Client: Which surface of the target, thioredoxin, does this helical minibinder cover? Here are the sequences.

Target: MYTELTEDTLQNIVNDNEKVVVQYGATWCGNCRIMKPKFKKLAAENEEIPFLYVDAEKLPESRKLATVDNLPTFAIFKNGELVNQVQSNQAESLINLFNELH

Starting binder: DEELEEKYKDLLELDDEDFLSIEEIIQIIVAFINKLLEALKNAKKGTEKAIKELIFMLNQIPNFLEFLIIVYLYMKRKAQ

This is the structural model for those sequences.
Amino acid sequence: MYTELTEDTLQNIVNDNEKVVVQYGATWCGNCRIMKPKFKKLAAENEEIPFLYVDAEKLPESRKLATVDNLPTFAIFKNGELVNQVQSNQAESLINLFNELH
Amino acid sequence: DEELEEKYKDLLELDDEDFLSIEEIIQIIVAFINKLLEALKNAKKGTEKAIKELIFMLNQIPNFLEFLIIVYLYMKRKAQ
Repeated sequence: MYTELTEDTLQNIVNDNEKVVVQYGATWCGNCRIMKPKFKKLAAENEEIPFLYVDAEKLPESRKLATVDNLPTFAIFKNGELVNQVQSNQAESLINLFNELH
Repeated sequence: DEELEEKYKDLLELDDEDFLSIEEIIQIIVAFINKLLEALKNAKKGTEKAIKELIFMLNQIPNFLEFLIIVYLYMKRKAQ
């Protein structure tokens, strides 16, 4: 299920859910906007898993859960822990990252 | 041009469906430029935080240029 996070609560969400997928972005990030529909499409195919869009500038505590040196950054969490992340504008990279969650 | 279109073919096919209006493209371009200028202005303070923010924004420039290429290819396809 796709949600845009409005409160800085990602830590709580990753603790409360077995699997979580995150797109880190910002309003000035063009590649983030291009990748958002692909992220939403994957979320629609996996509604049981939280897919969260996190503004890395507005939500600094949620940003700290991954290494966000470039945008977009996609991250996967399992059982409260970061499993892996990728910085890419390619749908294949997002899908390959997601498949690491099984 | 053909090599670039093949490289970004997947991205160009999905953009028409949801979100990429001319107005939105302009807003993103303006927002990036303003954010970069703000980071440059703040870097005059010389603080470690302001310099790190500038470095972060400078690191986004290649992605911004890639976005502009995608926009160019998108506009070219719509004009045909």

Consultant: It covers the target's loop bearing W28 and C29, the helix running from G30 through R33 and I34 to K38, and neighboring loops around L71 and N89. All structures and outcomes here come from computation, so better and worse describe predictions, not measured binding. Each variant is compared with the baseline, the best design so far.

Client: What happens with F67K and I70V, both in the binder's third helix?

Consultant: The pair is predicted to impair binding severely. Originally F67 lies against the target's G30 and I34, and the binder's I70 also touches I34. The variant cannot be placed on the target with any confidence. Putting a charge on this nonpolar patch while shortening its neighbor is a plausible cause, though the two effects cannot be separated.

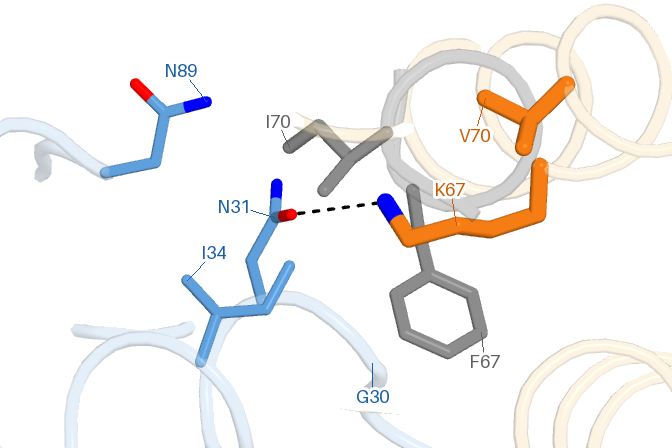
F67K and I70V near the target's G30, N31, I34 and N89, with old side chains in gray, new ones in orange and target residues in blue. Only one of the repeated predictions is pictured each time, with dashes for its possible hydrogen bonds; only those that persist from model to model count as bonds in the text.

Client: And L20P, in the loop before the binder's second helix?

Consultant: It comes out ahead in the prediction and becomes the baseline. Leucine only grazes the target's R33, whereas proline rests against both R33 and I34. The binder's L14 also reaches I34, although its I70 loses that contact. Proline restricts the backbone, so it may hold the loop in a shape that suits the target helix.

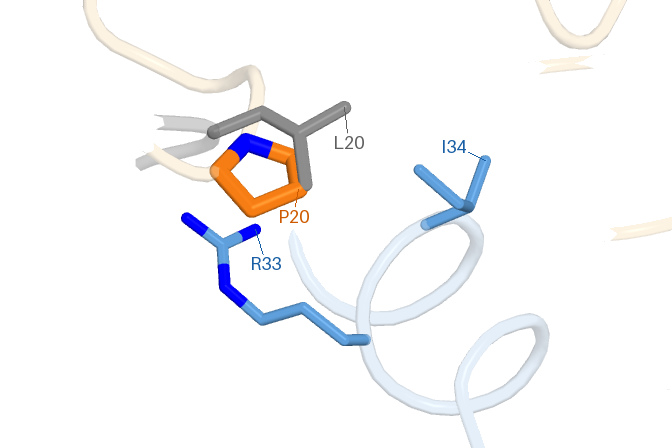
L20P beside the target's R33 and I34.

Client: How about Q60F with N63S, in the third helix?

Consultant: Predicted binding is about unchanged, so the baseline stays. Phenylalanine gives up glutamine's hydrogen bonds to the backbone of the target's D69 and L71, and packs against W28, C29 and L71. Serine loses asparagine's hydrogen bonds to the target's N31, N70, L71 and N89. A packing gain may be cancelling a polar loss.

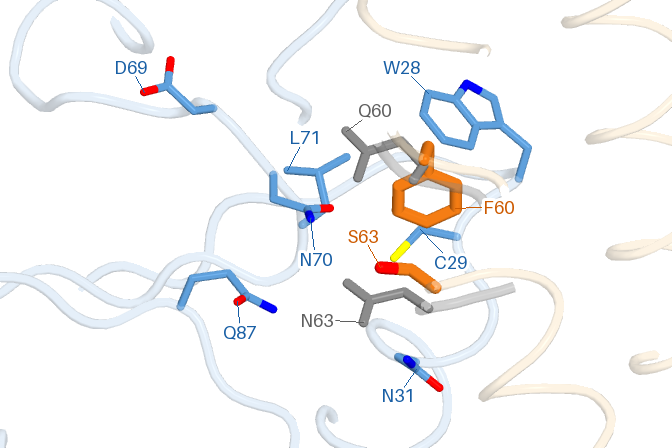
Q60F and N63S among the target's W28, C29, N31, D69, N70 and L71.

Client: What does P20Y do?

Consultant: Predicted affinity is far lower. Tyrosine still touches the target's R33 and I34 and adds a hydrogen bond to the R33 backbone, but the binder's D18 loses its own backbone hydrogen bond to R33. The larger, less constrained residue may unsettle the loop.

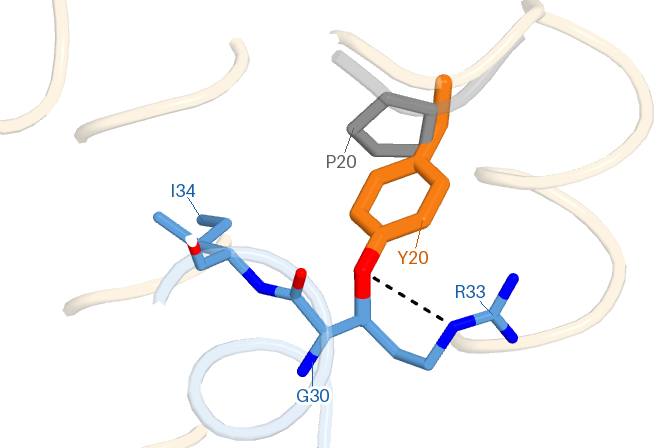
P20Y with the target's G30, R33 and I34.

Client: What about N63T together with F67A?

Consultant: That variant is computed to be unfavorable. Threonine keeps the backbone hydrogen bond to the target's N31 but drops those to N70, L71 and N89. Alanine still meets G30 but no longer reaches I34. Either loss could account for the outcome.

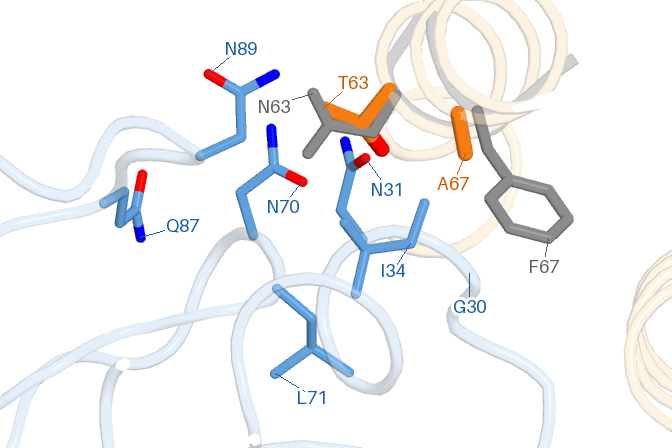
N63T and F67A facing the target's G30, N31, I34, N70, L71 and N89.

Client: How do P20D and Q60M fare?

Consultant: They come out behind in the prediction. Aspartate hardly meets the target's R33, despite the opposite charge, and gives up proline's contact with I34. Methionine packs against the target's W28, N70 and L71 but cannot make glutamine's hydrogen bonds. The binder's first helix also loses contacts, so the cost has several possible sources.

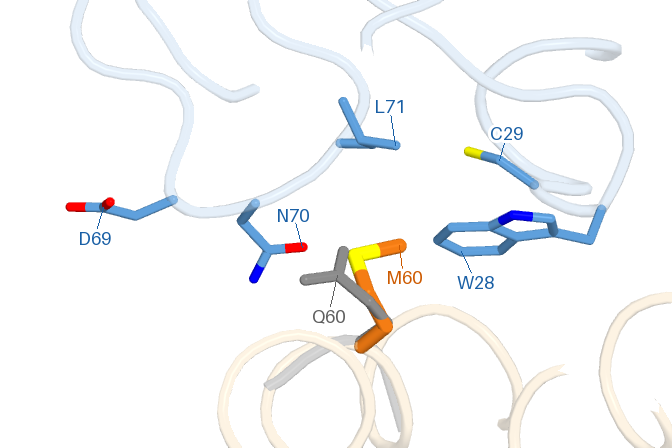
Q60M near the target's W28, C29, D69, N70 and L71.

Client: And K7F in the first helix, with A31N in the second?

Consultant: Together they are predicted to be damaging. Phenylalanine reaches the target's I34, where lysine had no lasting contact, but asparagine loses alanine's contact with W28. The binder shifts on the target, and its L11 leaves I34 and M35. A polar group may sit poorly beside the tryptophan, though either replacement could drive the shift.

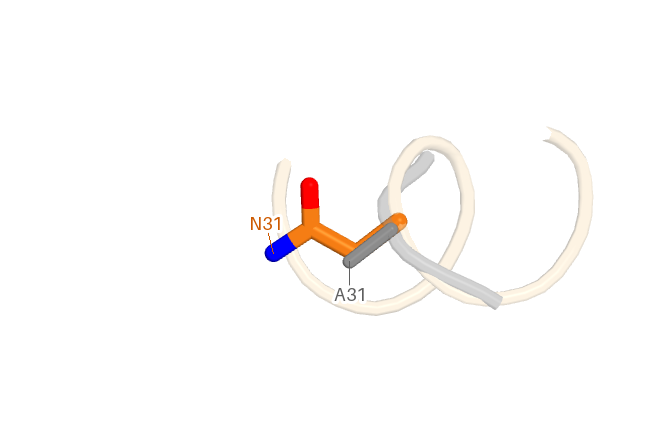
A31N, with the old binder laid onto the new pose and no target residue near enough to draw.

Client: What of E24M in the second helix and E66K in the third?

Consultant: They are predicted to be tolerated, with no real gain, and the baseline stands. The binder's E24 had a salt bridge with the target's R33, and E66 had hydrogen bonds to N31 and N89. The new side chains only brush those partners, which suggests these polar links contribute little, perhaps because water competes for them.

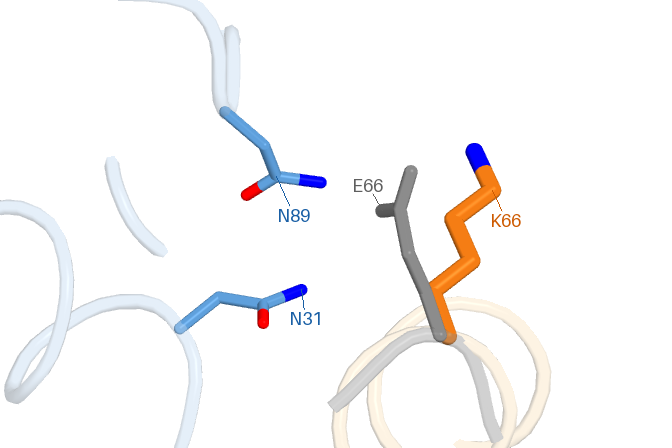
E66K beside the target's N31 and N89.

Client: Suppose L14E, in the loop after the first helix, accompanies P20Y?

Consultant: The variant falls far behind in the prediction. Glutamate trades leucine's packing on the target's I34, P37 and K38 for a salt bridge with K38. Tyrosine bonds to the backbone of G30 and R33, while the binder's D18 again loses its bond to R33. P20Y is already very costly alone, so this says little about L14E.

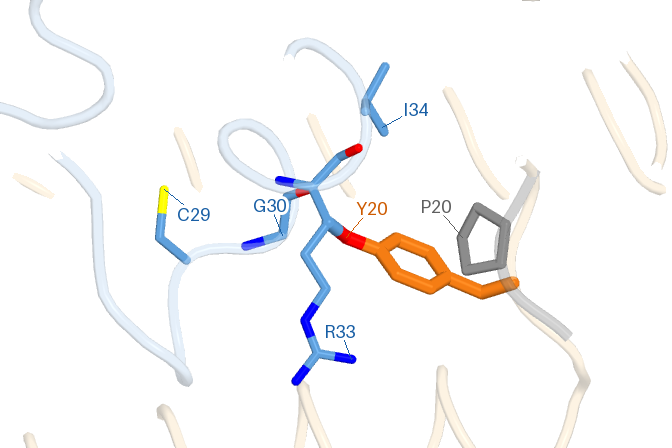
P20Y against the target's C29, G30, R33 and I34.

Client: What comes of A31I with Q60F?

Consultant: This pair is predicted to improve binding, and both enter the baseline. Isoleucine keeps alanine's contact with the target's W28, and phenylalanine again exchanges backbone hydrogen bonds for packing on W28, C29 and L71. The binder's I28 now touches W28 too. A fuller nonpolar enclosure of the tryptophan, this time with the binder's N63 intact, may explain the gain.

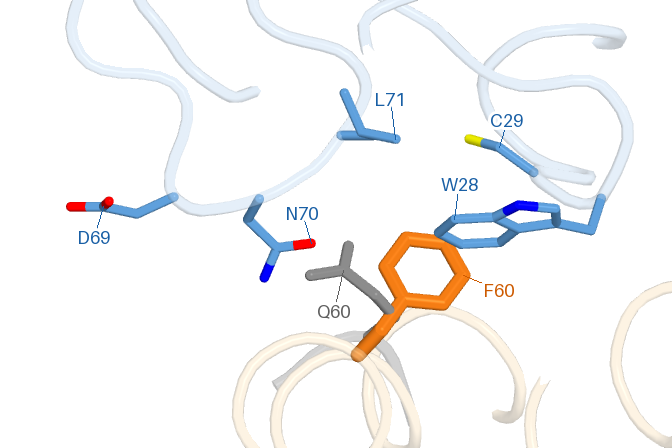
Q60F with the target's W28, C29, D69, N70 and L71.

Client: What about L11F, L14D, E24L and I28F, spread from the first helix to the second?

Consultant: They are computed to be strongly unfavorable. Both phenylalanines widen their reach, F11 to the target's M35 and N89, and F28 to C29. D14 swaps packing on P37 and K38 for a salt bridge with K38, while L24 swaps a salt bridge with R33 for packing. Crowding or the charge at binder position 14 could be responsible, but the contacts do not explain so large a drop.

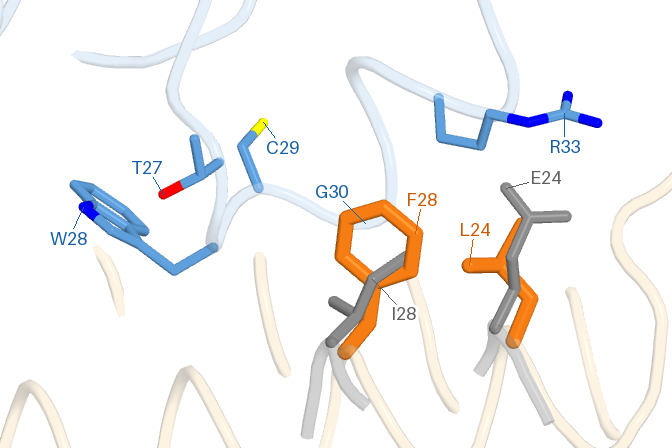
I28F and E24L near the target's T27, W28, C29, G30 and R33.

Client: And F60N alone?

Consultant: Predicted affinity is lower. Asparagine touches the target's W28 and N70 and bonds to the L71 backbone, but loses the ring's packing on C29 and L71. As a single replacement, it is good evidence that this site prefers a large nonpolar ring to a small polar group.

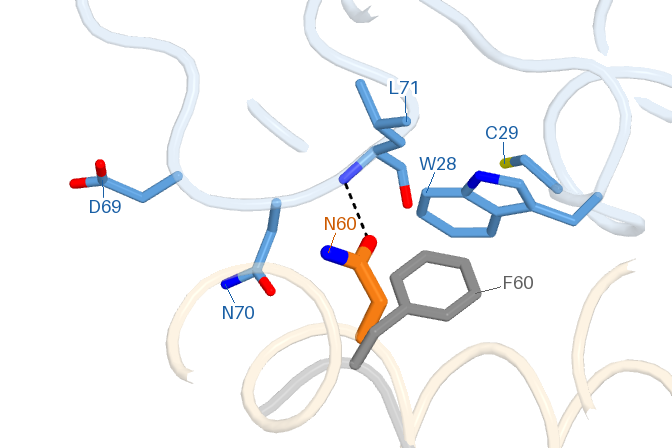
F60N among the target's W28, C29, D69, N70 and L71.

Client: How does the combination of E6K, L11Q, L14M and I31A do?

Consultant: It is predicted to be advantageous, and all four are carried forward. Q11 keeps leucine's contact with the target's I34, gives up K38 and adds a hydrogen bond to the N89 backbone. M14 covers I34 and K38 instead of P37 and K38. Position 6, in the binder's first helix, makes no lasting contact either way, and the restored A31 still touches W28. The new bond may help, but no replacement can be credited individually.

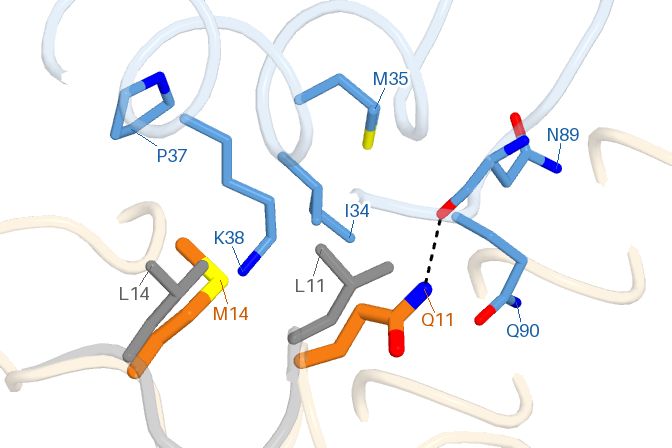
L11Q and L14M by the target's I34, M35, P37, K38, N89 and Q90.

Client: What does M14E do by itself?

Consultant: It is predicted to impair binding. Glutamate forms a salt bridge with the target's K38, but methionine's packing on I34 and K38 goes, and the binder's P20 loses I34 as well. Covering that nonpolar surface seems to be worth more than pairing with the lysine's charge.

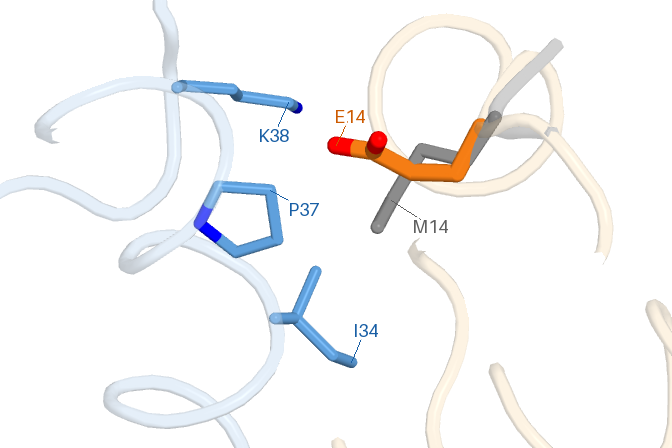
M14E next to the target's I34, P37 and K38.

Client: And Q11A, M14L, L37I and F60N together?

Consultant: The set comes out behind in the prediction. Alanine loses the bond to the target's N89 and scarcely reaches I34, while leucine packs on I34, P37 and K38. Position 37, in the binder's second helix, has no lasting target contact before or after. Asparagine again gives up packing on C29 and L71, and since F60N is unfavorable alone, it probably contributes.

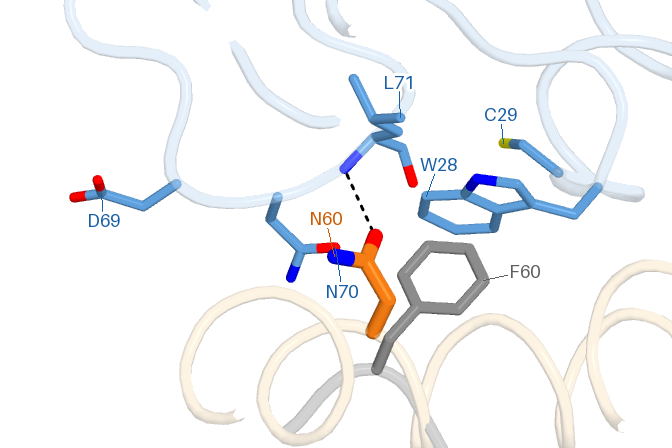
F60N facing the target's W28, C29, D69, N70 and L71.

Client: What is the effect of K7S?

Consultant: It is computed to be roughly neutral and is not kept. Lysine and serine both just skim the target's Q90, so the position appears peripheral. The binder's D10 gains a hydrogen bond to the backbone of the target's A91, without evident benefit.

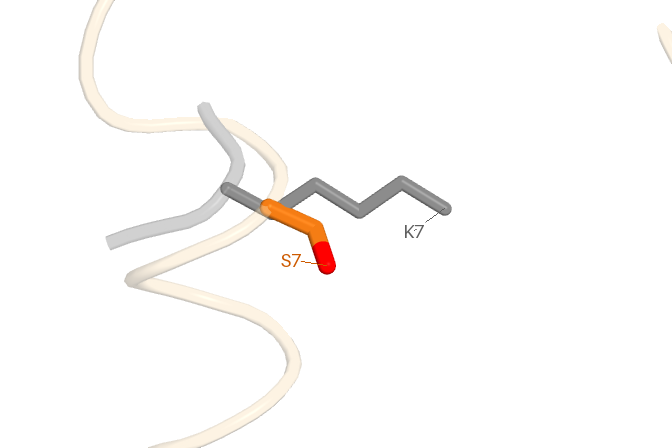
K7S, with no target residue close enough to be drawn.

Client: How about M14F with F60Y?

Consultant: Predicted affinity goes down. F14 loses methionine's hold on the target's I34 and K38, and the binder's Q11 loses its bond to N89. Tyrosine contacts W28, C29 and L71 just as phenylalanine does. That points toward a poor fit at binder position 14, although a cost from the added hydroxyl cannot be excluded.

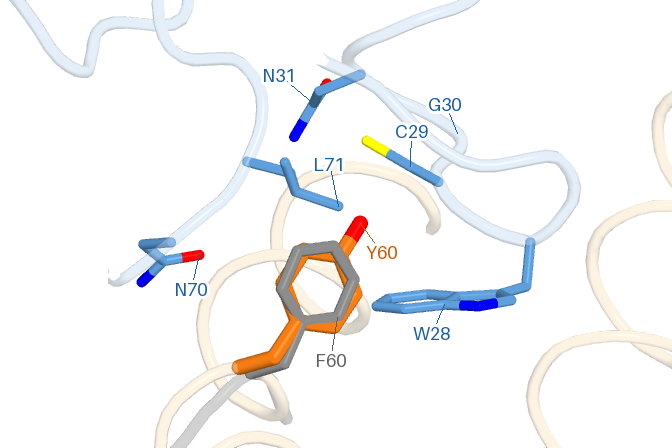
F60Y near the target's W28, C29, G30, N31, N70 and L71.

Client: And P20Y with M57D, in the third helix?

Consultant: They are predicted to be highly damaging. Tyrosine bonds to the backbone of the target's G30 and R33 but loses proline's contact with I34, and once more the bond from the binder's D18 to R33 disappears. Aspartate abandons methionine's packing on W28. That may add to the harm, but tyrosine could explain it alone.

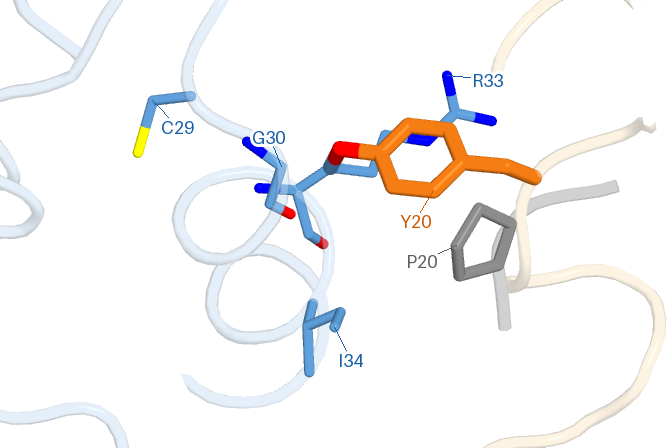
P20Y beside the target's C29, G30, R33 and I34.

Client: Which design is best overall?

Consultant: The one carrying E6K, L11Q, L14M, L20P and Q60F. It comes out far ahead of the starting binder in the prediction, with a confidently modelled interface.

Its sequence: DEELEKKYKDQLEMDDEDFPSIEEIIQIIVAFINKLLEALKNAKKGTEKAIKELIFMLNFIPNFLEFLIIVYLYMKRKAQ

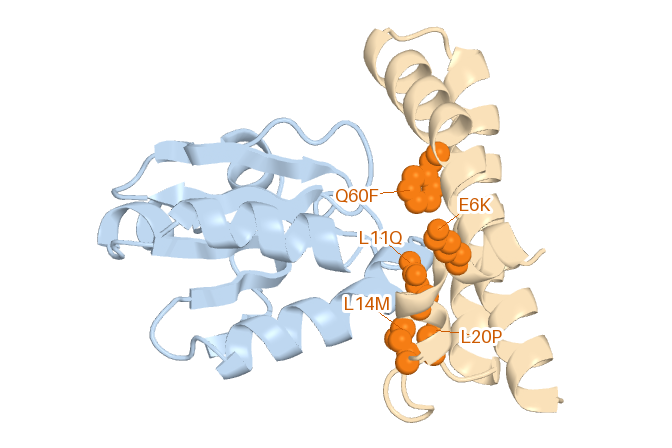
The final complex, with the target in pale blue, the binder in pale orange and side chains that differ from the start as orange spheres.

Client: So what does this target want from a binder?

Consultant: The predictions favor nonpolar cover over two patches. The target's W28, with C29 and L71, suits a phenylalanine at binder position 60, supported by the binder's A31, F32, F56 and M57. Isoleucine also fits at 31, and F32 and F56 are never varied. The target's G30, R33 and I34 suit a compact proline at binder position 20, with methionine or leucine at 14 and the binder's I28, F67 and I70 nearby.

Among polar residues, the predictions support keeping the binder's N63, which bonds to the target's N31 and L71, and Q11, which bonds to the N89 backbone, though neither is tested alone. The binder's E24, E66 and K7 appear more forgiving.

They argue most directly against tyrosine at binder position 20, glutamate at 14 and asparagine at 60. Shrinking or charging F67, or making 31 or 57 polar, also looks risky, on evidence from combined replacements only. On this surface, a new salt bridge or hydrogen bond is generally not predicted to repay the nonpolar packing it displaces.